User: I want to learn what makes a nanobody better against one target, a DUF309 domain-containing protein from a Marinimicrobia bacterium. The sequence may be only one domain of it.
Target sequence: MEALFQKGLHAYKNKDYFSAHDHWEELWSDYYLEDRLFVQALIQMAVSFVHLENGNLKGAQSLMNKSLKKLKEYGGIQRGIRTDILVKKLEAIREHYNLIDNSGKFNWDMIPALI
Starting nanobody: QVQLQESGGGLVQAGGSLRLSCAASGGTSSIRAMAWFRQAPGKAREFAAGILLALGTTDYEDSVKGRFTISRDNAKNTMYLQMNSLKPEDTAVYYCAAVTKSLVNPRGMVNAKLYWGKGTQVTVSS

The two are predicted to dock like this:
């Protein structure tokens, strides 16, 4: 259980958002989690970035909205992640999504580090 | 082993509605996405609607978009297809399908190894 979460974080830190979602989805699917919606929100966040990489801005926007809706139900530190900071950074990214087109003008430095 | 059982098919007049169900059992925690495919008489089996379970993303074949709605009840391990405004062209055997591979788009199921149900007949009369 914890090993899968850490594999997802490692992939995320390496900017491998597809693998991050794959590990976190295995965790979400195979285990009983008290913080199931938090893990789901991380999956949705990671795939928002996958869609952005693939030029699918609509998919990126949809998943970012779903991720933020769930994250706002949490507070404090969840799995070592400061939830308030994460929400603020993802809200800034969502606003940036609304301002860009499919030209690839996204500022990738905005991606939060999580831990 | 994932097993899928469809229900809810039948005969309906054009303009009518049906709701298909697909109950999943056996290894259901490994399922990543589910979909409905359909096979009209004399045609190939085609993707109709799909859903990614963790992401919640749905997608539809253009001919059913706006008329069909895919949904899932996690507590019952059951997927549904609400079919409204049915047309004679919707006449087909409808198959439930599932995949254990992670996807970012439901249409990724078209090229994946799938678990299949036995199918349920939908007949739309004019």
């Amino acid at each position: 259980m914890e090993a899968l979460f850490q594999k997802g974080l490692h992939a995320y830190k390496n900017k491998d958002y597809f693998s991050a979602h794959d590990h976190w989805e295995e965790l979400w699917s195979d285990y009983y989690l008290e913080d199931r919606l938090f893990v789901q929100a991380l999956i949705q966040m990671a795939v928002s970035f996958v869609h952005l990489e693939n030029g699918n801005l609509k998919g990126a926007q949809s998943l970012m909205n779903k991720s933020l809706k769930k994250l706002k139900e949490y507070g404090g530190i969840q799995r070592g992640i400061r939830t308030d900071i994460l929400v603020k950074k993802l809200e800034a990214i969502r606003e940036h999504y609304n301002l860009i087109d499919n030209s690839g003008k996204f500022n990738w430095d905005m991606i939060p580090a999580l831990i | 082993q994932v097993q899928l059982q469809e229900s809810g098919g039948g005969l309906v007049q054009a303009g009518g509605s049906l709701r298909l169900s697909c109950a999943a059992s056996g290894g259901t925690s490994s399922i990543r996405a589910m979909a409905w495919f359909r096979q009209a008489p004399g045609k190939a089996r085609e993707f109709a609607a799909g859903i990614l379970l963790a992401l919640g993303t749905t997608d539809y074949e253009d001919s059913v978009k706006g008329r069909f709605t895919i949904s899932r009840d996690n507590a019952k391990n059951t997927m549904y297809l609400q079919m409204n405004s049915l047309k004679p062209e919707d006449t087909a055997v409808y198959y439930c399908a599932a995949v254990t591979k992670s996807l970012v788009n439901p249409r990724g199921m078209v090229n994946a190894k799938l678990y299949w149900g036995k199918g349920t007949q939908v007949t739309v009369s004019s």
How does this starting design sit?

Reply: It lies across a helical surface of the target, and all three of its CDR loops take part. Every structure here is a computer model, and every verdict on binding is a prediction from a modelled interface score, not a measurement. Residues are numbered sequentially along each chain.

In CDR1, the binder's Ser29 rests on the target's Asp30, and its Arg32 lies against the target's Glu25. In CDR2, Ala54 sits against the target's Glu25 and Trp28, while its backbone hydrogen-bonds to Gln40. Next to it, Leu55 fills a mostly greasy patch made by the target's Ile43, Gln44, Val47 and Leu63, with a backbone hydrogen bond to Gln44. In CDR3, Ser102 hydrogen-bonds to the target's Asp22 and Glu25, and Val104 nestles among Phe18, Val47, Val50 and His51. So the target offers a greasy groove with acidic residues along one side.

User: Start at the CDR1 edge. What does S29Y do, putting a large aromatic ring where a small serine sits over the target's Asp30?

Reply: It brings no predicted change, so the parent stays as it is. Tyr29 rests on the target's Asp30, just as Ser29 does, and reaches no additional residue. The likely reason is that an aromatic ring finds no greasy partner beside an acid.

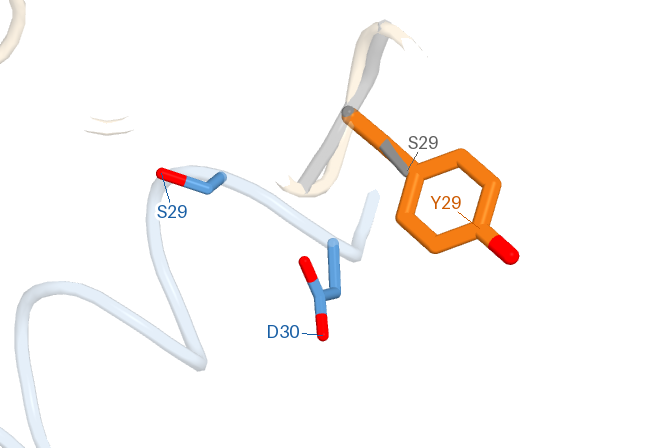
S29Y beside the target's Ser29 and Asp30, with the old side chain in gray, the new one in orange and the target's residues in blue. Throughout, dashed lines are the polar contacts of just the one model drawn; some don't hold up in repeat predictions, and the text doesn't count them.

User: Now CDR3. What if V104T and N105R go in together, making Val104 polar and giving its neighbor a positive charge?

Reply: The pair gives a predicted loss, and the parent is kept. Thr104 still touches the target's Phe18 and Val47 but no longer reaches Val50, and its contact with His51 becomes a backbone hydrogen bond. Arg105 settles on the target's Asn56, where Asn105 had no steady partner. A polar threonine probably suits this greasy spot less well than valine, but the two mutations aren't separated here.

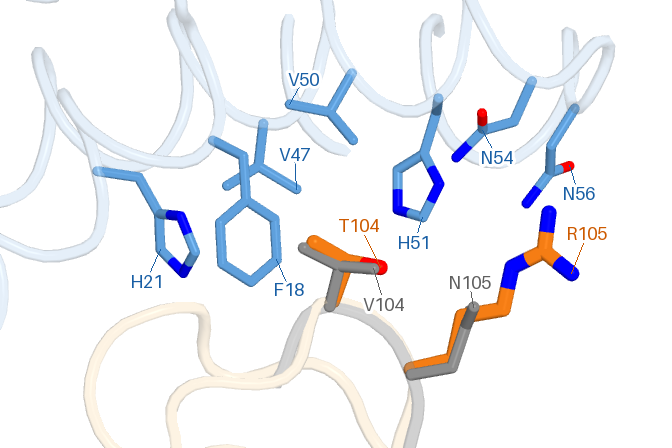
V104T and N105R near the target's Phe18, His21, Val47, Val50, His51, Asn54 and Asn56.

User: Then take position 105 alone, with Val104 untouched. How does N105K fare?

Reply: On its own, this mutation is a predicted loss, so the parent carries on unchanged. Lys105 does gain a contact, lying against the target's His51, where Asn105 has none. The contacts don't explain the drop. They do show that an added contact is not automatically an improvement.

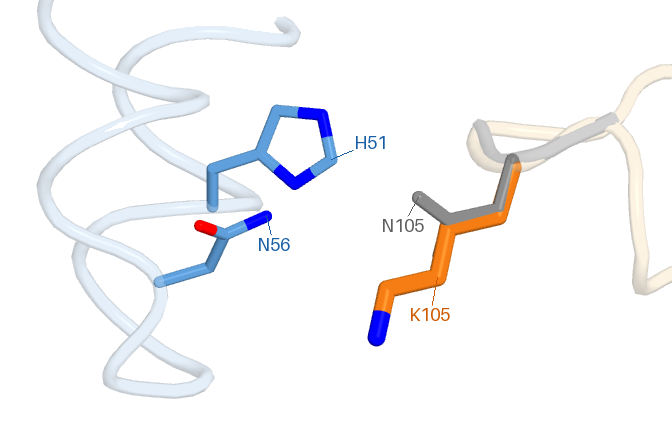
N105K near the target's His51 and Asn56.

User: What about two aromatic residues at once: T57W in CDR2, where Thr57 grazes the target's Leu63 and Lys66, and S102Y in CDR3, where Ser102 hydrogen-bonds to Asp22 and Glu25?

Reply: A large predicted loss follows, and the parent stands. The model can't place this design on the target with any confidence, so the new side chains have no contacts worth reading. Both mutations swap a small residue for a bulky one, and crowding is a reasonable suspicion. Which of them does the damage can't be told.

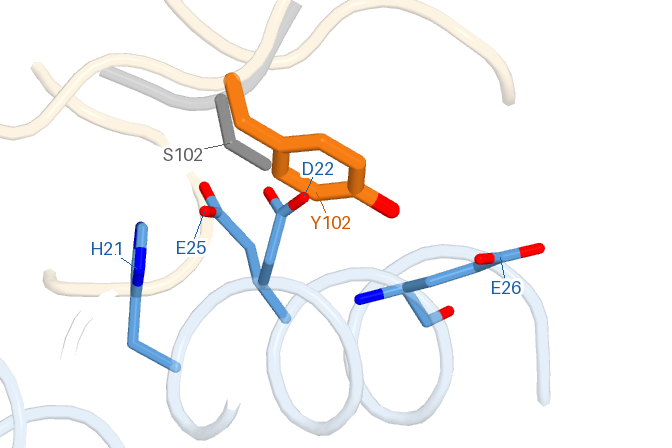
S102Y near the target's His21, Asp22, Glu25 and Glu26.

User: Next, a triple: S29R and I31E in CDR1, with L53F in CDR2. Arg29 would sit near the target's Asp30, and Leu53 only brushes Trp28. What happens?

Reply: There is a predicted gain, and this design becomes the new parent. The clearest new contact is Phe53, which lies firmly against the target's Trp28. That makes sense as one aromatic residue meeting another. Arg29 only skims the target's Ser29 and Asp30, and Glu31 only skims Ser29. The contacts point toward Phe53, but the three mutations arrive together, so none can claim the credit.

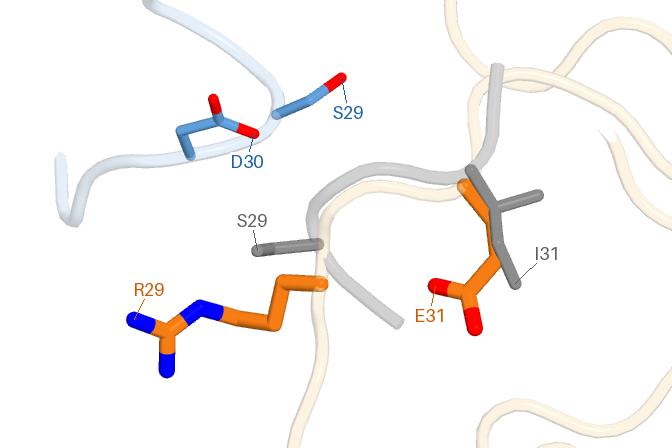
S29R and I31E near the target's Ser29 and Asp30.

User: Working from that new parent, what does T57N do? Thr57 still has its light touch on the target's Leu63 and Lys66.

Reply: The prediction is a loss, and the parent remains. Asn57 keeps a glancing contact with the target's Lys66 but loses the one with Leu63. Asparagine is more polar than threonine and has no methyl group to offer a leucine, which may be part of the cost.

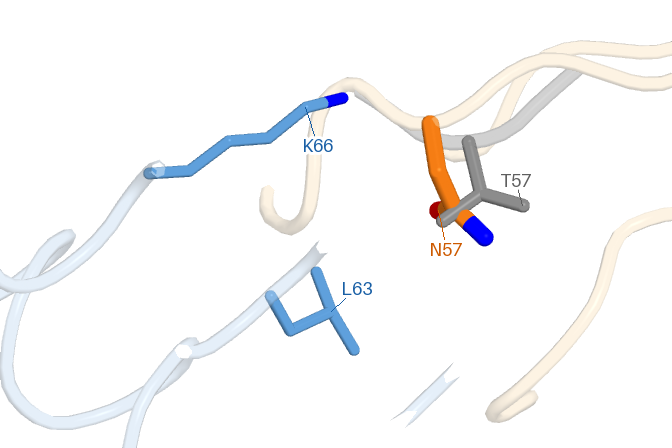
T57N near the target's Leu63 and Lys66.

User: Consider S30P, R32I and L55M together. In this parent, Arg32 lies against the target's Glu25 and Glu26, and Leu55 still fills the greasy patch. Does the trio help?

Reply: No, the predicted loss is large, and the parent is retained. Ile32 still touches the target's Glu25 but not Glu26, and it has no positive charge to set against those acids. Met55 keeps Val47 and Leu63 but gives up Ile43 and Gln44, and its backbone hydrogen bond now goes to Lys66. Pro30 rests on the target's Ser29. Losing the charge at position 32 is a plausible contributor, though the trio can't be pulled apart.

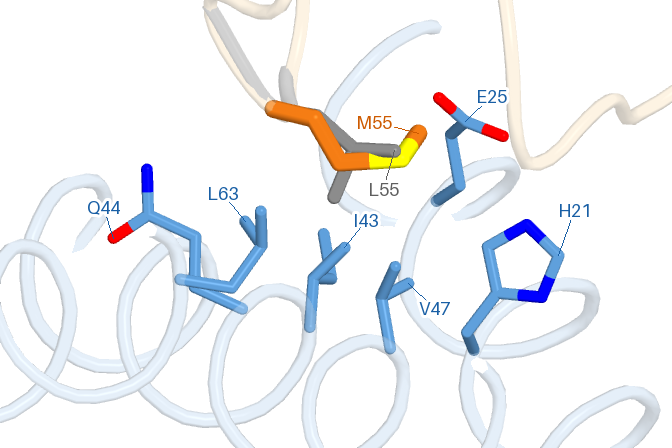
L55M near the target's His21, Glu25, Ile43, Gln44, Val47 and Leu63.

User: What about G108E, a negative charge placed further along CDR3?

Reply: Predicted binding shows no real change, and the parent is not replaced. Neither Gly108 nor Glu108 has a steady contact with the target. A side chain this far from the partner probably has little to act on.

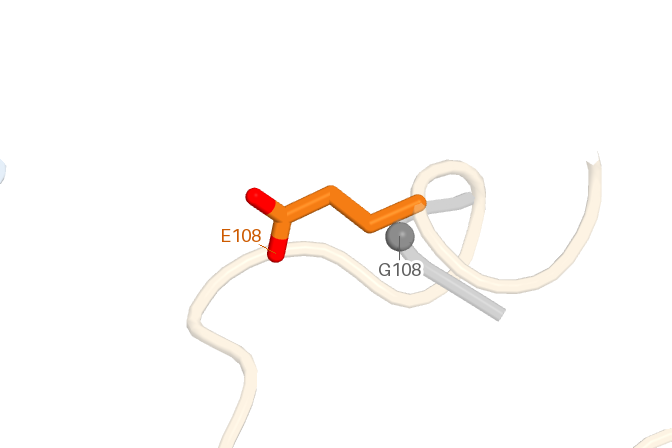
G108E, with no target residue close enough to be drawn.

User: Back to CDR2. Ala54 sits against the target's Glu25, Trp28 and Ile43, with backbone hydrogen bonds to Gln40 and Gln44. Could A54L fill more of that space?

Reply: It produces a large predicted loss, so Ala54 stays in the parent. The model no longer finds a trustworthy placement for the binder. Since leucine is greasy like alanine but larger, the likely problem is size: there seems to be no spare room at this spot.

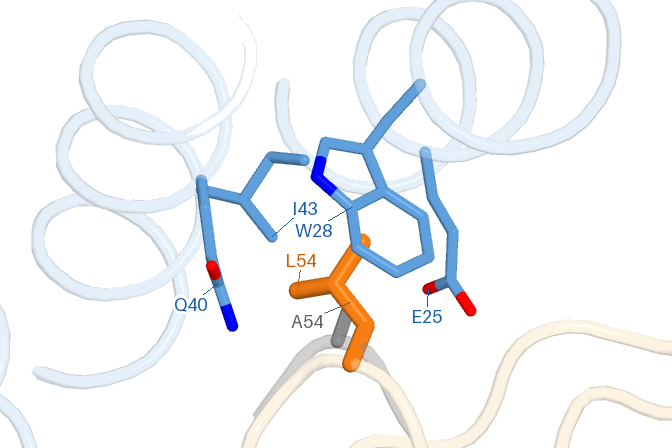
A54L near the target's Glu25, Trp28, Gln40 and Ile43.

User: Perhaps charge matters more than size there, with the target's Glu25 so close. What does A54R do?

Reply: Here too the predicted loss is large, and the parent holds. Once again the binder has no dependable modelled placement. The positive charge that might have suited Glu25 doesn't rescue the design, which fits the idea that any long side chain is too big for position 54.

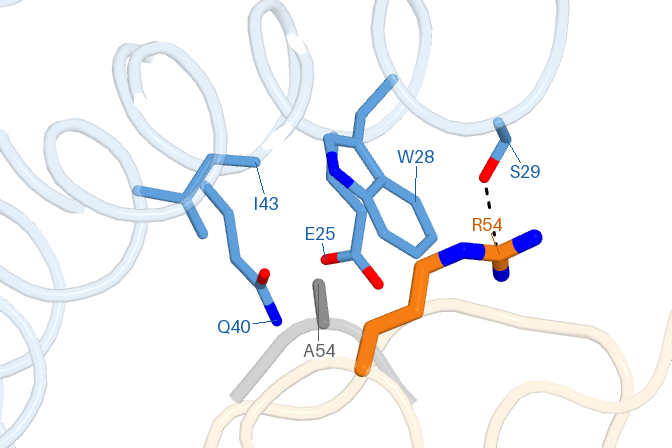
A54R near the target's Glu25, Trp28, Ser29, Gln40 and Ile43.

User: Now two core positions at once, L55F and V104Y. Leu55 holds the greasy patch, and Val104 sits against the target's Phe18, Val47 and His51. Do larger rings grip better?

Reply: They don't: this is another large predicted loss, and the parent is unchanged. The model loses confidence in where the binder sits, so no contacts can be credited to Phe55 or Tyr104. Both rings are bulkier than the side chains they replace, and the groove may not have room for them. The blame can't be divided between the two.

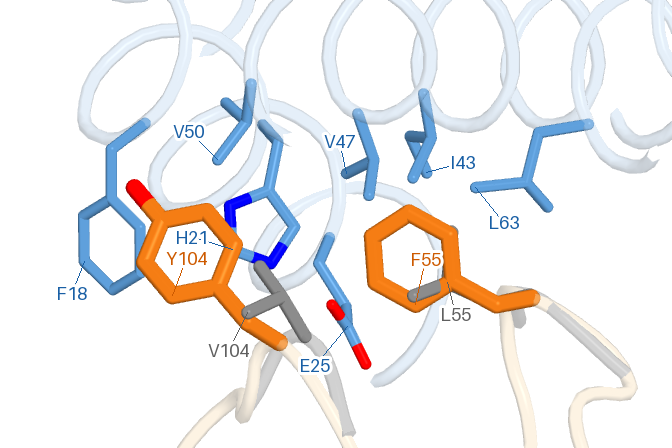
L55F and V104Y, laid onto the earlier design's pose, near the target's Phe18, His21, Glu25, Ile43, Val47, Val50 and Leu63.

User: Try making two positions plainer: R29V in CDR1 and S102A in CDR3. That removes the serine whose side chain hydrogen-bonds to the target's Asp22. What is the result?

Reply: A predicted gain results, and the design is carried forward as the parent. Ala102 keeps its contact with the target's Asp22 but not the hydrogen bond. Val29 only grazes Asp30. Meanwhile the unmutated Ser30 of the binder picks up hydrogen bonds to the target's Asp30 and to the backbone of the target's Ser29. Those new bonds may outweigh the lost one, but the pair leaves open which mutation matters.

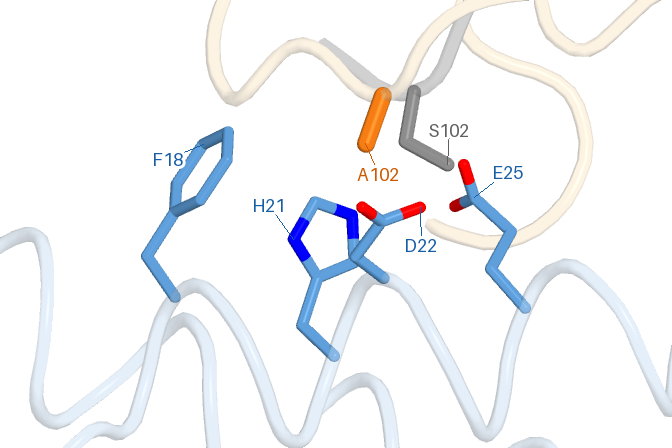
S102A near the target's Phe18, His21, Asp22 and Glu25.

User: In this parent, Gly56 offers only a backbone hydrogen bond to the target's Lys66. What does G56E add?

Reply: It adds a predicted gain, and it becomes the parent. Glu56 keeps the backbone bond and lies against Lys66, while its side chain forms a salt bridge with the target's Lys70 and a hydrogen bond with Gln44. Next door, Leu55 gives up its contact with Ile43 and its backbone bond to Gln44. Opposite charges meeting is the natural explanation, and since this mutation is tested alone, the gain belongs to it.

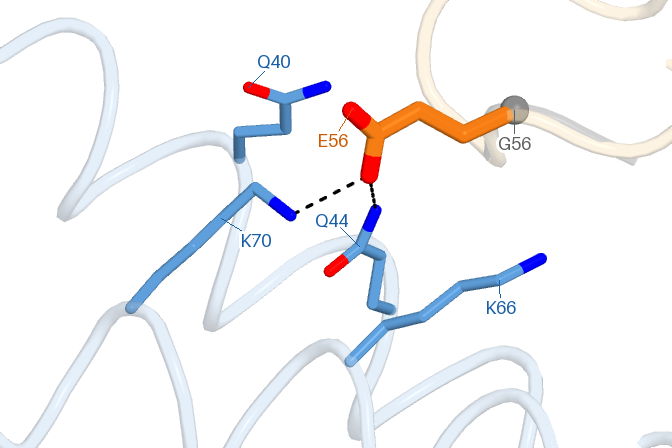
G56E near the target's Gln40, Gln44, Lys66 and Lys70.

User: Next, S30P with L103W. Ser30 now hydrogen-bonds to the target's Ser29 and Asp30, while Leu103 merely brushes His21. How does the pair do?

Reply: It suffers a large predicted loss, leaving the parent in place. Pro30 still rests on the target's Asp30, but every hydrogen bond from position 30 is gone, as is its contact with Ser29. Trp103 brushes His21 no more closely than Leu103 did. The lost bonds are the visible cost, since proline's side chain can't form them, though the tryptophan can't be cleared.

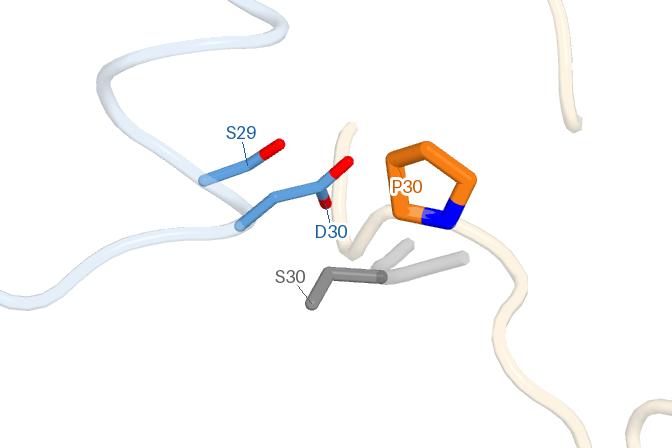
S30P near the target's Ser29 and Asp30.

User: And V29P, L55F and T57V together, with two of the three in CDR2?

Reply: The trio comes out as a predicted loss, so the parent is kept. Phe55 gains the target's His21 and Ile43 but loses Gln44. Pro29 and Val57 touch what their predecessors touched. Elsewhere, Arg32 loses Glu26, and Val104 loses Val47 and His51. The larger ring may disturb its surroundings, but the three mutations aren't separated.

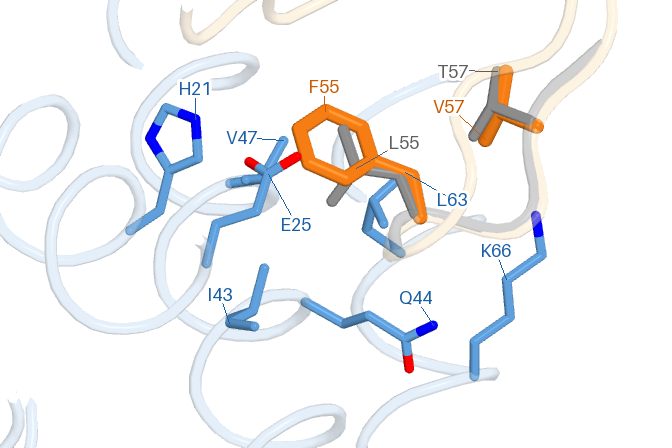
L55F and T57V near the target's His21, Glu25, Ile43, Gln44, Val47, Leu63 and Lys66.

User: Which design is the best overall, then?

Reply: The best is the parent that G56E produced. Relative to the start it carries S29V, I31E, L53F, G56E and S102A, and its predicted gain over the start is large.
Final design: QVQLQESGGGLVQAGGSLRLSCAASGGTVSERAMAWFRQAPGKAREFAAGILFALETTDYEDSVKGRFTISRDNAKNTMYLQMNSLKPEDTAVYYCAAVTKALVNPRGMVNAKLYWGKGTQVTVSS

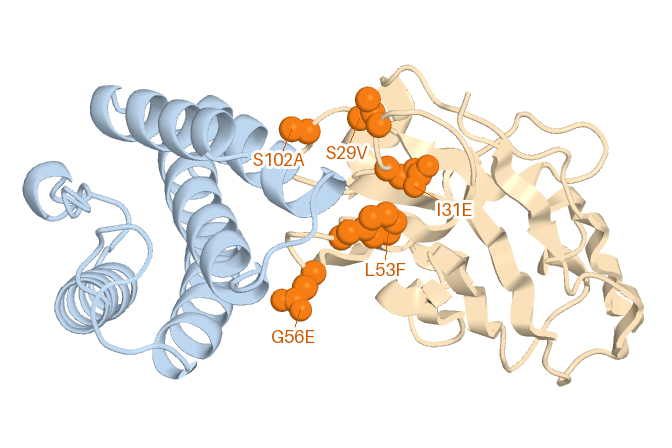
The whole final complex, with the target in pale blue, the binder in pale orange and the side chains that differ from the start as orange spheres.

User: So what does this target want from a binder?

Reply: The predictions favor a binder that matches each part of the surface. CDR2 carries much of the interface. Position 54 needs a small side chain: both larger ones tried, greasy or charged, are large predicted losses. Position 55 favors leucine in the greasy patch; methionine and phenylalanine appear only in losing combinations. Position 56 rewards a negative charge facing the target's Lys66 and Lys70, the best-isolated lesson here. An aromatic residue at 53 looks well matched to Trp28, though it arrived with two other mutations. Threonine at 57 is best left alone, since asparagine alone costs binding in the predictions.

In CDR1, Arg32 suits the target's acidic Asp22, Glu25 and Glu26, and Ser30 is worth keeping for its hydrogen bonds. The evidence for both comes from combinations. Position 29 looks tolerant of change.

In CDR3, a compact, greasy valine at 104 fits best so far, and alanine is accepted at 102. Avoid lysine at 105, and be wary of bulky rings in the groove. Above all, judge a mutation by the whole interface, because a new contact alone doesn't ensure a predicted gain.